# Fitting an antibody to a charged helical surface

A helical surface covered in charges poses an awkward chemical problem. Its arginines, lysines and acids are already well served by water, and they sit close enough together that a side chain approaching an opposite charge may also meet its own kind. The target here, a bacterial coiled coil domain-containing protein from Gemmatimonadales, mixes such residues with tryptophans and leucines.

Target sequence: MDEEHRKAYQDRFKARIAEWEAKLEGLSARARRAEADLRIKLQAEESELRKKLDDARARLKELQAASEDGWEDIRTGAEKMWGDLREAWDRTSRKAQGEDDPPTPGSNPGG

Starting antibody Fv: VH: QVQLQQPGAELVRPGASVKLSCKASGYTDSIYDINWFKQRPDQGLEWIGRIFLGIEIAHYNQKFKDKAILTVDRSSSTAYMQLSSLTSEDSAVYYCTRDKDPLTDPGVLDYWGQGTSVTVSS VL: DVVMTQTPLSLPVSLGDQASISCRSSQTLLNVFGETYLHWYLQKPGQSPKLLIYKVSNRHSGVPDRFSGSGSGTDFTLKISRVEAEDLGVYFCSQGLHLPPTFGGGTKLEIK

This is the structural model for those sequences.
């Protein structure tokens, strides 16, 4: 990957972090307005996602500081991290919709 | 420019398997999902599954879990879908698509391949 | 699966008419982040679908401003203010929030 493509990758990486920060700020605002039981659930989900976003910020710093020879290895690790964030997002969306636990009596079926 | 290239047509026998390709080009990174859809005449689009190209994790529609296998070749940026035990019900156009941004806007399908027309006939 | 119901199934128009297509989902499409994952596509004859509008009302790059989307909850509308010949084809709504992602059955926009 040449220098132009490396910069575009870093710029897209930075834009993704900013997008996720905005999503999490929205979630945080909703949690503050929620009733106590829902607020605890939303805050736990927010905390997990913020840890993953902190990892993303750390990876961006590594990409920005990397030599040309080391850049590709850091990029490979960053792609795995983004995949992990995607899966965490899918789990969070399913929990919020009530789709996570199939055999709980009386659970919300419409999730 | 992002492009997803699929072969135009496949003619196959009942009971056989076929492996459809979807070659991605024009990306500045390799972080994306490739989704696969089936469209029969007079019917809507059915989601078969998706595969995350970066770490090769696949998710399937339960309806297709015994019909389709999704794989990737990261070195060529090519996703594959193998369809098995073909019947006339599998005759359709199959599309590969990607999300606009699979990490921030999943399910917003901004690039579509041209589709592969699969015909299952004796 | 989330069922996406479109009406009408066929919409005959004269060029220059306003067109309106309705889409209902069997479940809310609002996610935990406050975003609504309802999208619109156009499939012209012999072509693959193309994205028109994402997340209810955002036009995709290159889509003319005569296309607009609106709605909330489970009820959504696509409007075309002045139908042109290149707008003819089958329109699909889709939801991208719930697995599996699902599409409506389509609305064929055609000349009277």
């Amino acid at each position: 990957m040449d220098e132009e493509h490396r910069k575009a990758y870093q710029d897209r990486f930075k834009a993704r972090i900013a997008e996720w920060e905005a999503k999490l700020e929205g979630l945080s605002a909703r949690a503050r307005r929620a009733e106590a039981d829902l607020r605890i659930k939303l805050q736990a989900e927010e905390s997990e996602l913020r840890k993953k976003l902190d990892d993303a910020r750390a990876r961006l710093k590594e990409l920005q500081a990397a030599s040309e020879d080391g850049w590709e290895d850091i990029r490979t690790g960053a792609e795995k991290m983004w995949g992990d964030l995607r899966e965490a997002w899918d789990r969070t969306s399913r929990k919020a919709q009530g789709e996570d636990d199939p055999p709980t009596p009386g659970s919300n079926p419409g999730g | 420019q992002v492009q997803l290239q699929q072969p135009g047509a496949e003619l196959v026998r009942p009971g056989a398997s076929v492996k459809l390709s979807c070659k991605a080009s024009g990306y500045t990174d390799s972080i994306y999902d490739i989704n696969w859809f089936k469209q029969r005449p007079d019917q809507g689009l059915e989601w078969i599954g998706r595969i995350f190209l970066g770490i090769e994790i696949a998710h399937y529609n339960q309806k297709f879990k015994d019909k389709a296998i999704l794989t990737v070749d990261r070195s060529s940026s090519t996703a594959y879908m193998q369809l098995s035990s073909l019947t006339s019900e599998d005759s359709a156009v199959y599309y590969c698509t990607r999300d606009k941004d699979p990490l921030t806007d999943p399910g917003v399908l901004d690039y579509w391949g041209q589709g592969t027309s699969v015909t299952v006939s004796s | 699966d989330v069922v996406m119901t479109q009406t009408p199934l066929s919409l005959p128009v004269s060029l220059g008419d306003q067109a309106s297509i309705s889409c209902r989902s069997s479940q809310t499409l609002l996610n935990v982040f406050g975003e609504t994952y309802l999208h619109w596509y156009l499939q012209k004859p012999g072509q693959s679908p193309k994205l028109l509008i994402y997340k209810v009302s955002n036009r995709h790059s290159g889509v003319p401003d005569r296309f607009s989307g609106s709605g909330s909850g489970t009820d959504f509308t696509l409007k075309i203010s002045r139908v042109e010949a290149e707008d003819l084809g089958v329109y699909f709504c889709s939801q991208g929030l719930h697995l599996p992602p699902t599409f409506g059955g389509g609305t064929k926009l055609e000349i009277k």

All structures and outcomes below were computed by a model, and none was tested experimentally. HC and LC mark the antibody's heavy and light chains, numbered sequentially along each, and residues without a chain label belong to the target. Each variant was built from and compared with the reference, the best design up to that point.

1. LC Gln27Val, in CDR-L1, left predicted binding about the same. The glutamine had only grazed Glu99, and the valine found no lasting partner, suggesting that this position contributed little. Elsewhere, HC Asp29 lost its salt bridge to Arg12 at no evident cost. The starting design remained the reference.

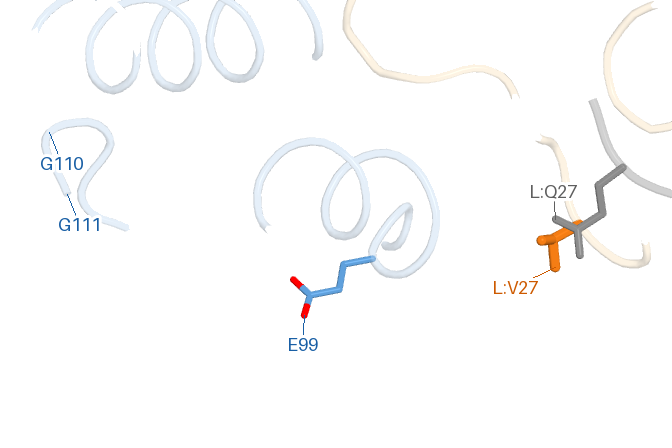
LC Gln27Val near target Glu99, Gly110 and Gly111, with the old side chain in gray, the new one in orange and target residues in blue. The close-ups each come from a single predicted structure, whose polar contacts are dashed; the description keeps to bonds found in a majority of the models.

2. HC Asp33Leu, Asp101Tyr and Asp105Ser together gave a poorer predicted binder, which was set aside. HC Asp33 in CDR-H1 had paired with Arg86 and HC Asp101 in CDR-H3 with Arg16, while HC Asp105 sat near the like charge of Glu19. The model could not place the variant reliably. Removing acids that faced arginines may have outweighed any relief from repulsion.

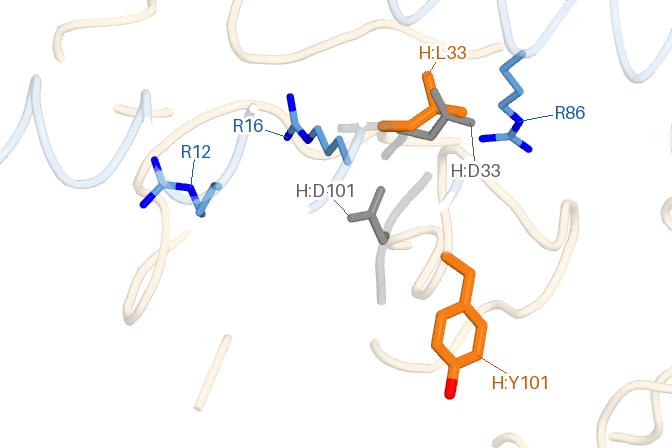
HC Asp101Tyr and Asp33Leu with target Arg12, Arg16 and Arg86.

3. Combining HC Pro102Ala with LC Val32Lys weakened predicted binding. The CDR-H3 proline had made a backbone hydrogen bond to Arg86, and the CDR-L1 valine had rested against Leu27 and Ala96. No trustworthy arrangement emerged, and the pair was dropped. Alanine may have loosened the loop, or lysine may have been ill suited to those nonpolar neighbors.

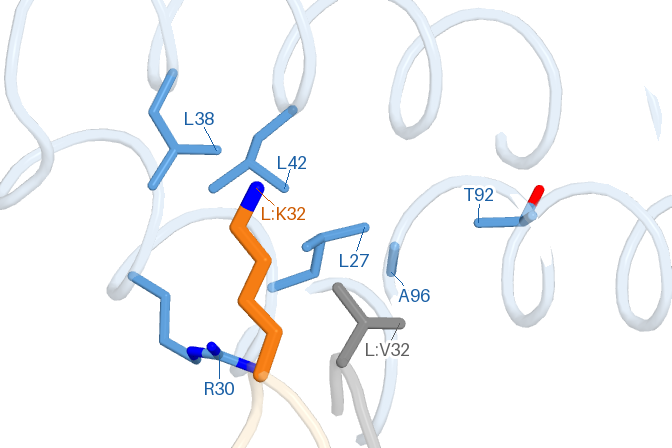
LC Val32Lys, overlaid on the earlier design's pose, with target Leu27, Leu38, Leu42 and Ala96.

4. With HC Asp101Ser, the calculation saw little difference, so the reference stood. Serine gave up the packing and salt bridge with Arg16 and merely brushed Glu19. The antibody shifted, bringing LC Phe33 off Lys23 and onto Thr92 and Ser93, and LC Leu99 onto Arg94, while HC Asp105 no longer crowded Glu19. The salt bridge thus appeared dispensable, perhaps because these adjustments compensated.

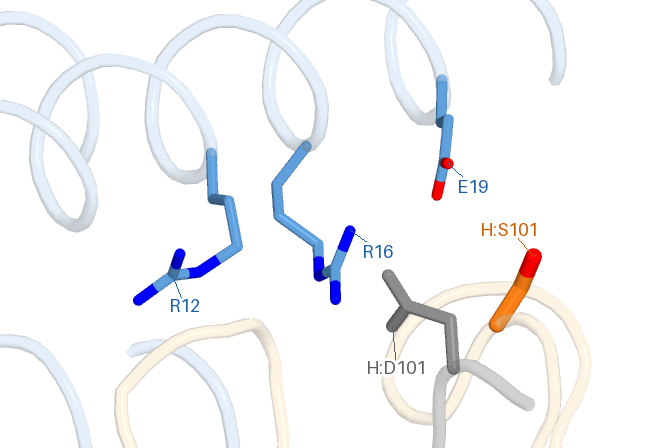
HC Asp101Ser with target Arg12, Arg16 and Glu19.

5. HC Leu103Ile made predicted binding much stronger. At this CDR-H3 position, leucine had lain against Trp82 and Arg86. Isoleucine kept Trp82, leaned on Arg16 and added a backbone hydrogen bond to Trp20. HC Pro106 now met Arg86, LC Tyr37 reached Trp89, and the close approach of HC Asp105 to Glu19 disappeared. The two side chains are isomers, so shape was the likely cause: branching next to the backbone may have seated the loop better. This became the reference.

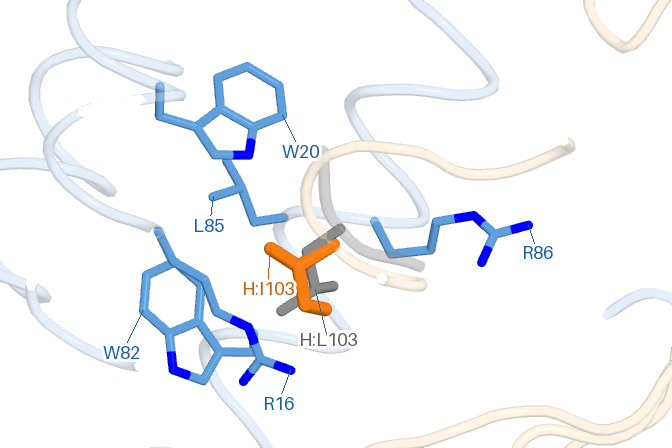
HC Leu103Ile with target Arg16, Trp20, Trp82 and Arg86.

6. The calculation strongly disfavored HC Arg50Ser, and it was not kept. The CDR-H2 arginine had formed a salt bridge with Asp90 despite lying near Arg86, whereas serine held on to nothing. The antibody moved and picked up some packing, but lost the HC Asp99 salt bridge to Arg86 and the hydrogen bonds from HC His59 to Glu87 and HC Ile103 to Trp20. The Asp90 pairing probably anchored the wider interface, making the nearby positive charge worth tolerating.

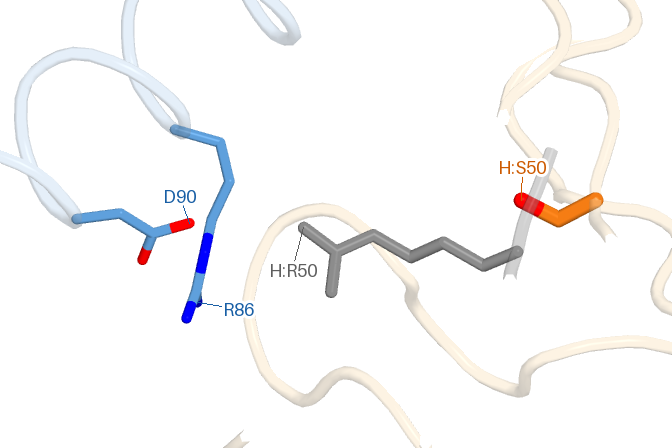
HC Arg50Ser with target Arg86 and Asp90.

7. HC Ile55Asn, HC Ala58Leu and LC Pro101Ala were jointly predicted to stabilize the complex, and all were carried forward. In CDR-H2, asparagine settled against Gly83, which isoleucine had only skimmed. HC Ile57 gained packing on Glu87 as HC His59 lost its hydrogen bond there. Neither HC Leu58 nor LC Ala101 in CDR-L3 made steady target contact. A compact polar residue may suit the exposed helix around Gly83, though no single mutation can take the credit.

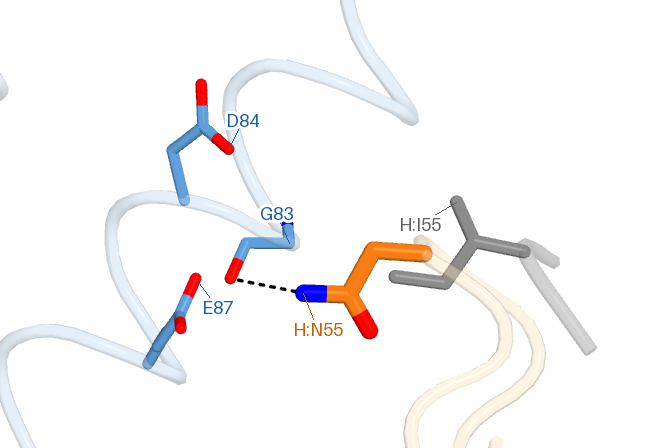
HC Ile55Asn with target Gly83, Asp84 and Glu87.

8. A variant carrying LC Phe33Val and Gly34Glu in CDR-L1 was predicted to bind worse and was discarded. The phenylalanine had spanned Trp20, Lys23, Leu27, Leu49 and Trp89; valine reached only Gly26, Leu27 and Trp89. The glutamate gained a salt bridge to Arg33, but the antibody shifted, and HC Pro106 and LC Tyr37 came off Trp89. An exposed ion pair was probably a poor trade for a well-buried ring.

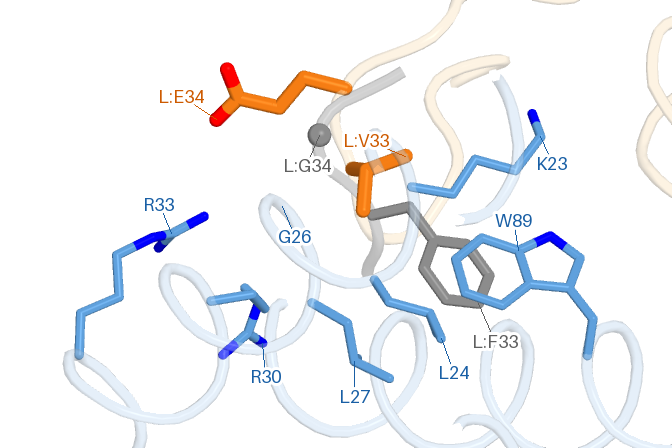
LC Phe33Val and Gly34Glu with target Lys23, Gly26, Leu27, Arg33 and Trp89.

9. Predicted binding was weaker with HC Ser30Glu and Pro106Asn, so neither was retained. In CDR-H1, the serine's hydrogen bond to Glu79 gave way to an acid facing an acid. In CDR-H3, asparagine kept the proline's contact with Trp89 but not with Arg86, and LC Leu97 also left Trp89. Both repulsion and thinner packing could have contributed.

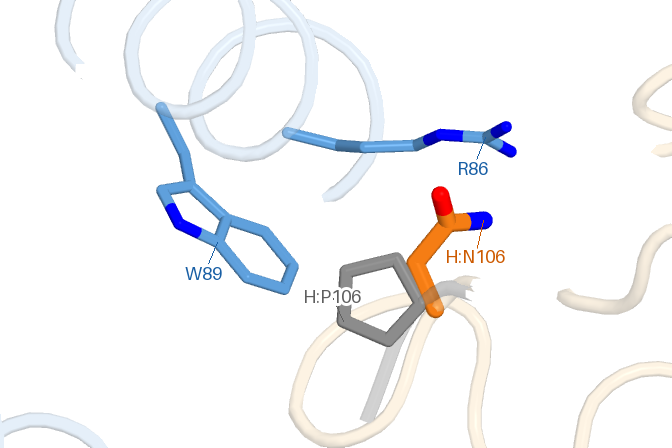
HC Pro106Asn with target Arg86 and Trp89.

10. HC Asp101Tyr plus LC Tyr37Met produced a far poorer predicted binder, leaving the reference unchanged. The aspartate had paired with Arg12 and Arg16, and the CDR-L1 tyrosine had packed against Trp89. The new complex was too uncertain to read. Since serine had been tolerated at HC 101 in an earlier background, tyrosine's bulk there or the missing ring at LC 37 seemed likelier causes than lost charge alone.

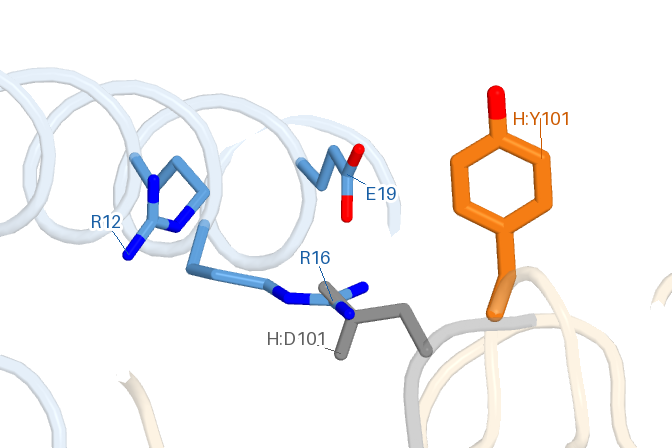
HC Asp101Tyr with target Arg12, Arg16 and Glu19.

11. HC Arg50Phe, HC Phe52Ala and LC Tyr37Phe were predicted to destabilize the complex severely and went no further. They replaced the partner of Asp90, the CDR-H2 ring lying on Gly83 and Arg86, and the tyrosine beside Trp89. The model found no dependable binding position. The result fitted a need for arginine at HC 50, although the other mutations may have added to the damage.

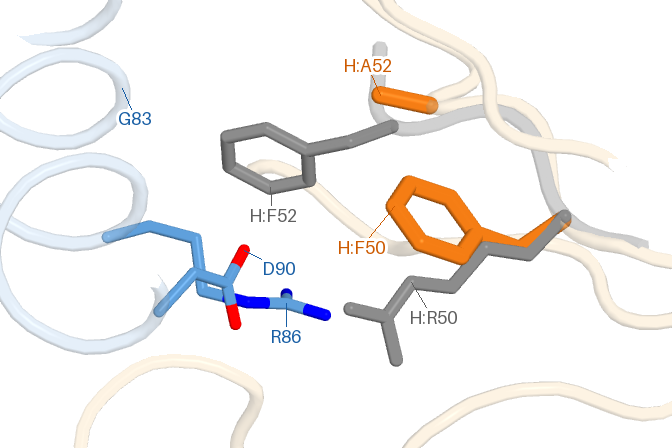
HC Arg50Phe and Phe52Ala, overlaid on the earlier design's pose, with target Gly83, Arg86 and Asp90.

12. The pairing of HC Asp29Asn and Ile103Phe was disfavored by the calculation and not adopted. In CDR-H1, asparagine exchanged the aspartate's Tyr9 packing and salt bridges to Arg12 and Arg16 for a backbone hydrogen bond to Arg75. Phenylalanine kept the isoleucine's partners, but HC Ile31 lost Trp82 and HC Phe52 lost Arg86. The larger ring may have displaced its neighbors, an effect inseparable here from the lost acid.

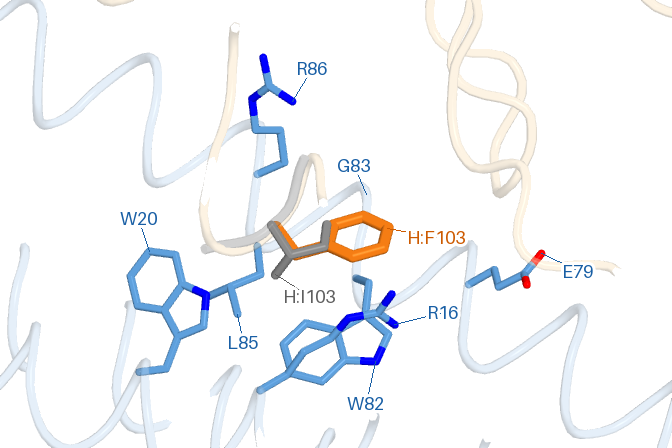
HC Ile103Phe with target Arg16, Trp20, Trp82 and Arg86.

13. HC Thr104Ser, LC Gly34Ala and LC Glu35Gln left predicted binding much weaker, and the reference was retained. In CDR-H3, serine kept the backbone bond to Lys23 but replaced threonine's packing on Arg16 and Glu19 with a hydrogen bond to Glu19. In CDR-L1, glutamine escaped repulsion from Glu19 but lost the salt bridge to Lys23, while LC 34 stayed out of contact. The antibody shifted, and HC Ser30 let go of Glu79. Even these conservative swaps may have removed useful supports.

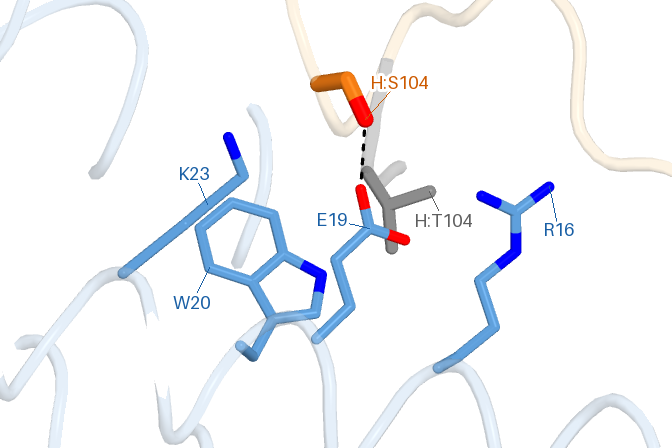
HC Thr104Ser with target Arg16, Glu19, Trp20 and Lys23.

14. The variant with HC Phe52Gly, LC Phe33Trp and LC Tyr37Asn was predicted to bind far worse and was abandoned. The new tryptophan packed widely and hydrogen-bonded to Ser93, though it lost Trp20. Glycine and asparagine vacated the ring contacts at Gly83, Arg86 and Trp89. The shifted antibody gained polar contacts to Glu87 but lost its hold on Glu79 and the HC Pro102 bond to Arg86. Enlarging one ring apparently could not make up for removing the others.

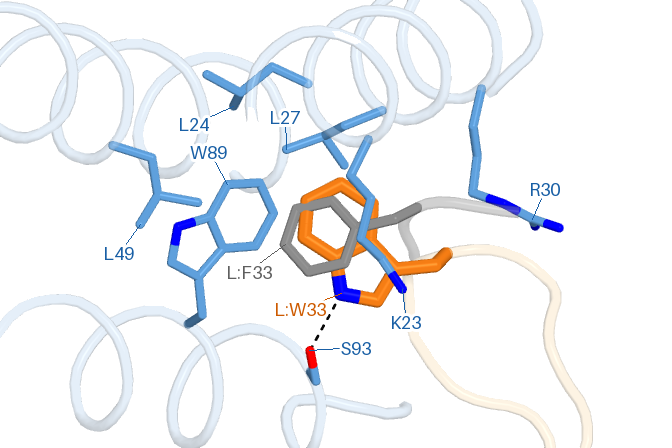
LC Phe33Trp with target Lys23, Leu27, Leu49, Trp89 and Ser93.

15. HC Ser30Asn with Asp33Glu, both in CDR-H1, gave a better predicted binder and became the reference. Asparagine preserved serine's hydrogen bond to Glu79 and added packing and a backbone bond there. Glutamate maintained the Arg86 salt bridge. HC Phe52 moved from Arg86 to Trp82 and LC Leu97 met Ser93, while HC Asp29 lost its pairing with Arg16. Slightly longer side chains with similar chemistry may have fitted better, though their separate effects remained unknown.

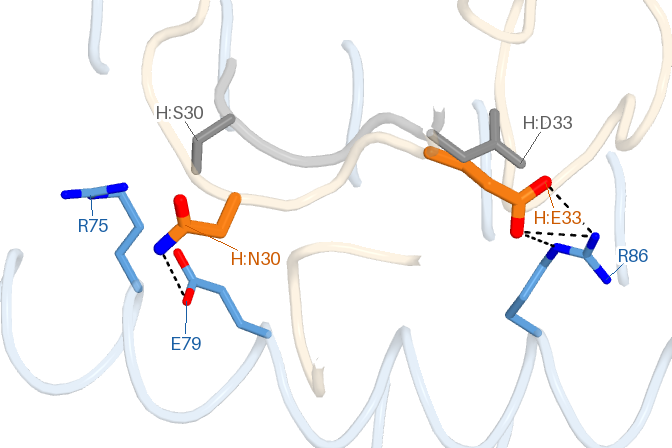
HC Ser30Asn and Asp33Glu with target Arg75, Glu79 and Arg86.

That last variant was the best overall, with a confidently modelled interface and much stronger predicted binding than the start. It carried HC Ser30Asn, Asp33Glu, Ile55Asn, Ala58Leu and Leu103Ile, plus LC Pro101Ala.

Final design: VH: QVQLQQPGAELVRPGASVKLSCKASGYTDNIYEINWFKQRPDQGLEWIGRIFLGNEILHYNQKFKDKAILTVDRSSSTAYMQLSSLTSEDSAVYYCTRDKDPITDPGVLDYWGQGTSVTVSS VL: DVVMTQTPLSLPVSLGDQASISCRSSQTLLNVFGETYLHWYLQKPGQSPKLLIYKVSNRHSGVPDRFSGSGSGTDFTLKISRVEAEDLGVYFCSQGLHLPATFGGGTKLEIK

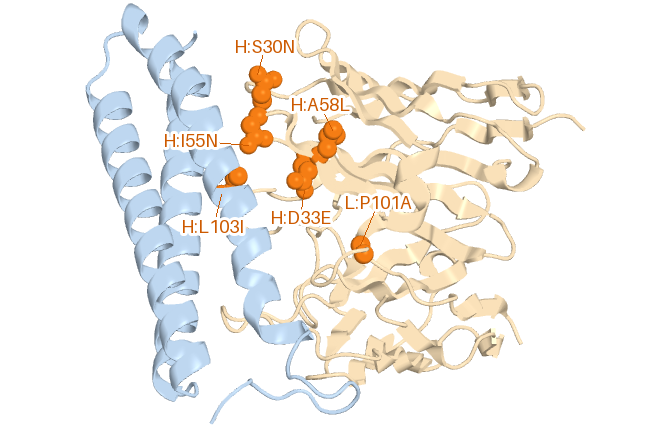
The final complex, with the target in pale blue, the antibody in pale orange and side chains that differ from the start as orange spheres.

For this target, the predictions favored close nonpolar packing framed by well-placed charges. The clearest evidence, from single mutations, supported isoleucine at HC 103 against Trp82 and Arg16, and arginine at HC 50 opposite Asp90. Combined mutations suggested keeping phenylalanine at LC 33 among Trp20, Leu27, Leu49 and Trp89, valine at LC 32 by Leu27 and Ala96, tyrosine at LC 37 on Trp89, and phenylalanine at HC 52 over Gly83. In CDR-H3, they pointed to prolines at HC 102 and 106 beside Arg86 and threonine at HC 104 against Arg16 and Glu19.

Around that core, the favored designs offered acids to Arg86 from HC 33 and to Lys23 from LC 35, with a neutral hydrogen-bonding residue at HC 30 for Glu79. Individual salt bridges to Arg12 and Arg16 appeared more negotiable. On the same predicted, and partly combined, evidence, the things to avoid were removing the partner of Asp90, shrinking the aromatic side chains, putting bulky rings at HC 101 or 103, and placing a charge against Leu27 or an acid beside Glu79.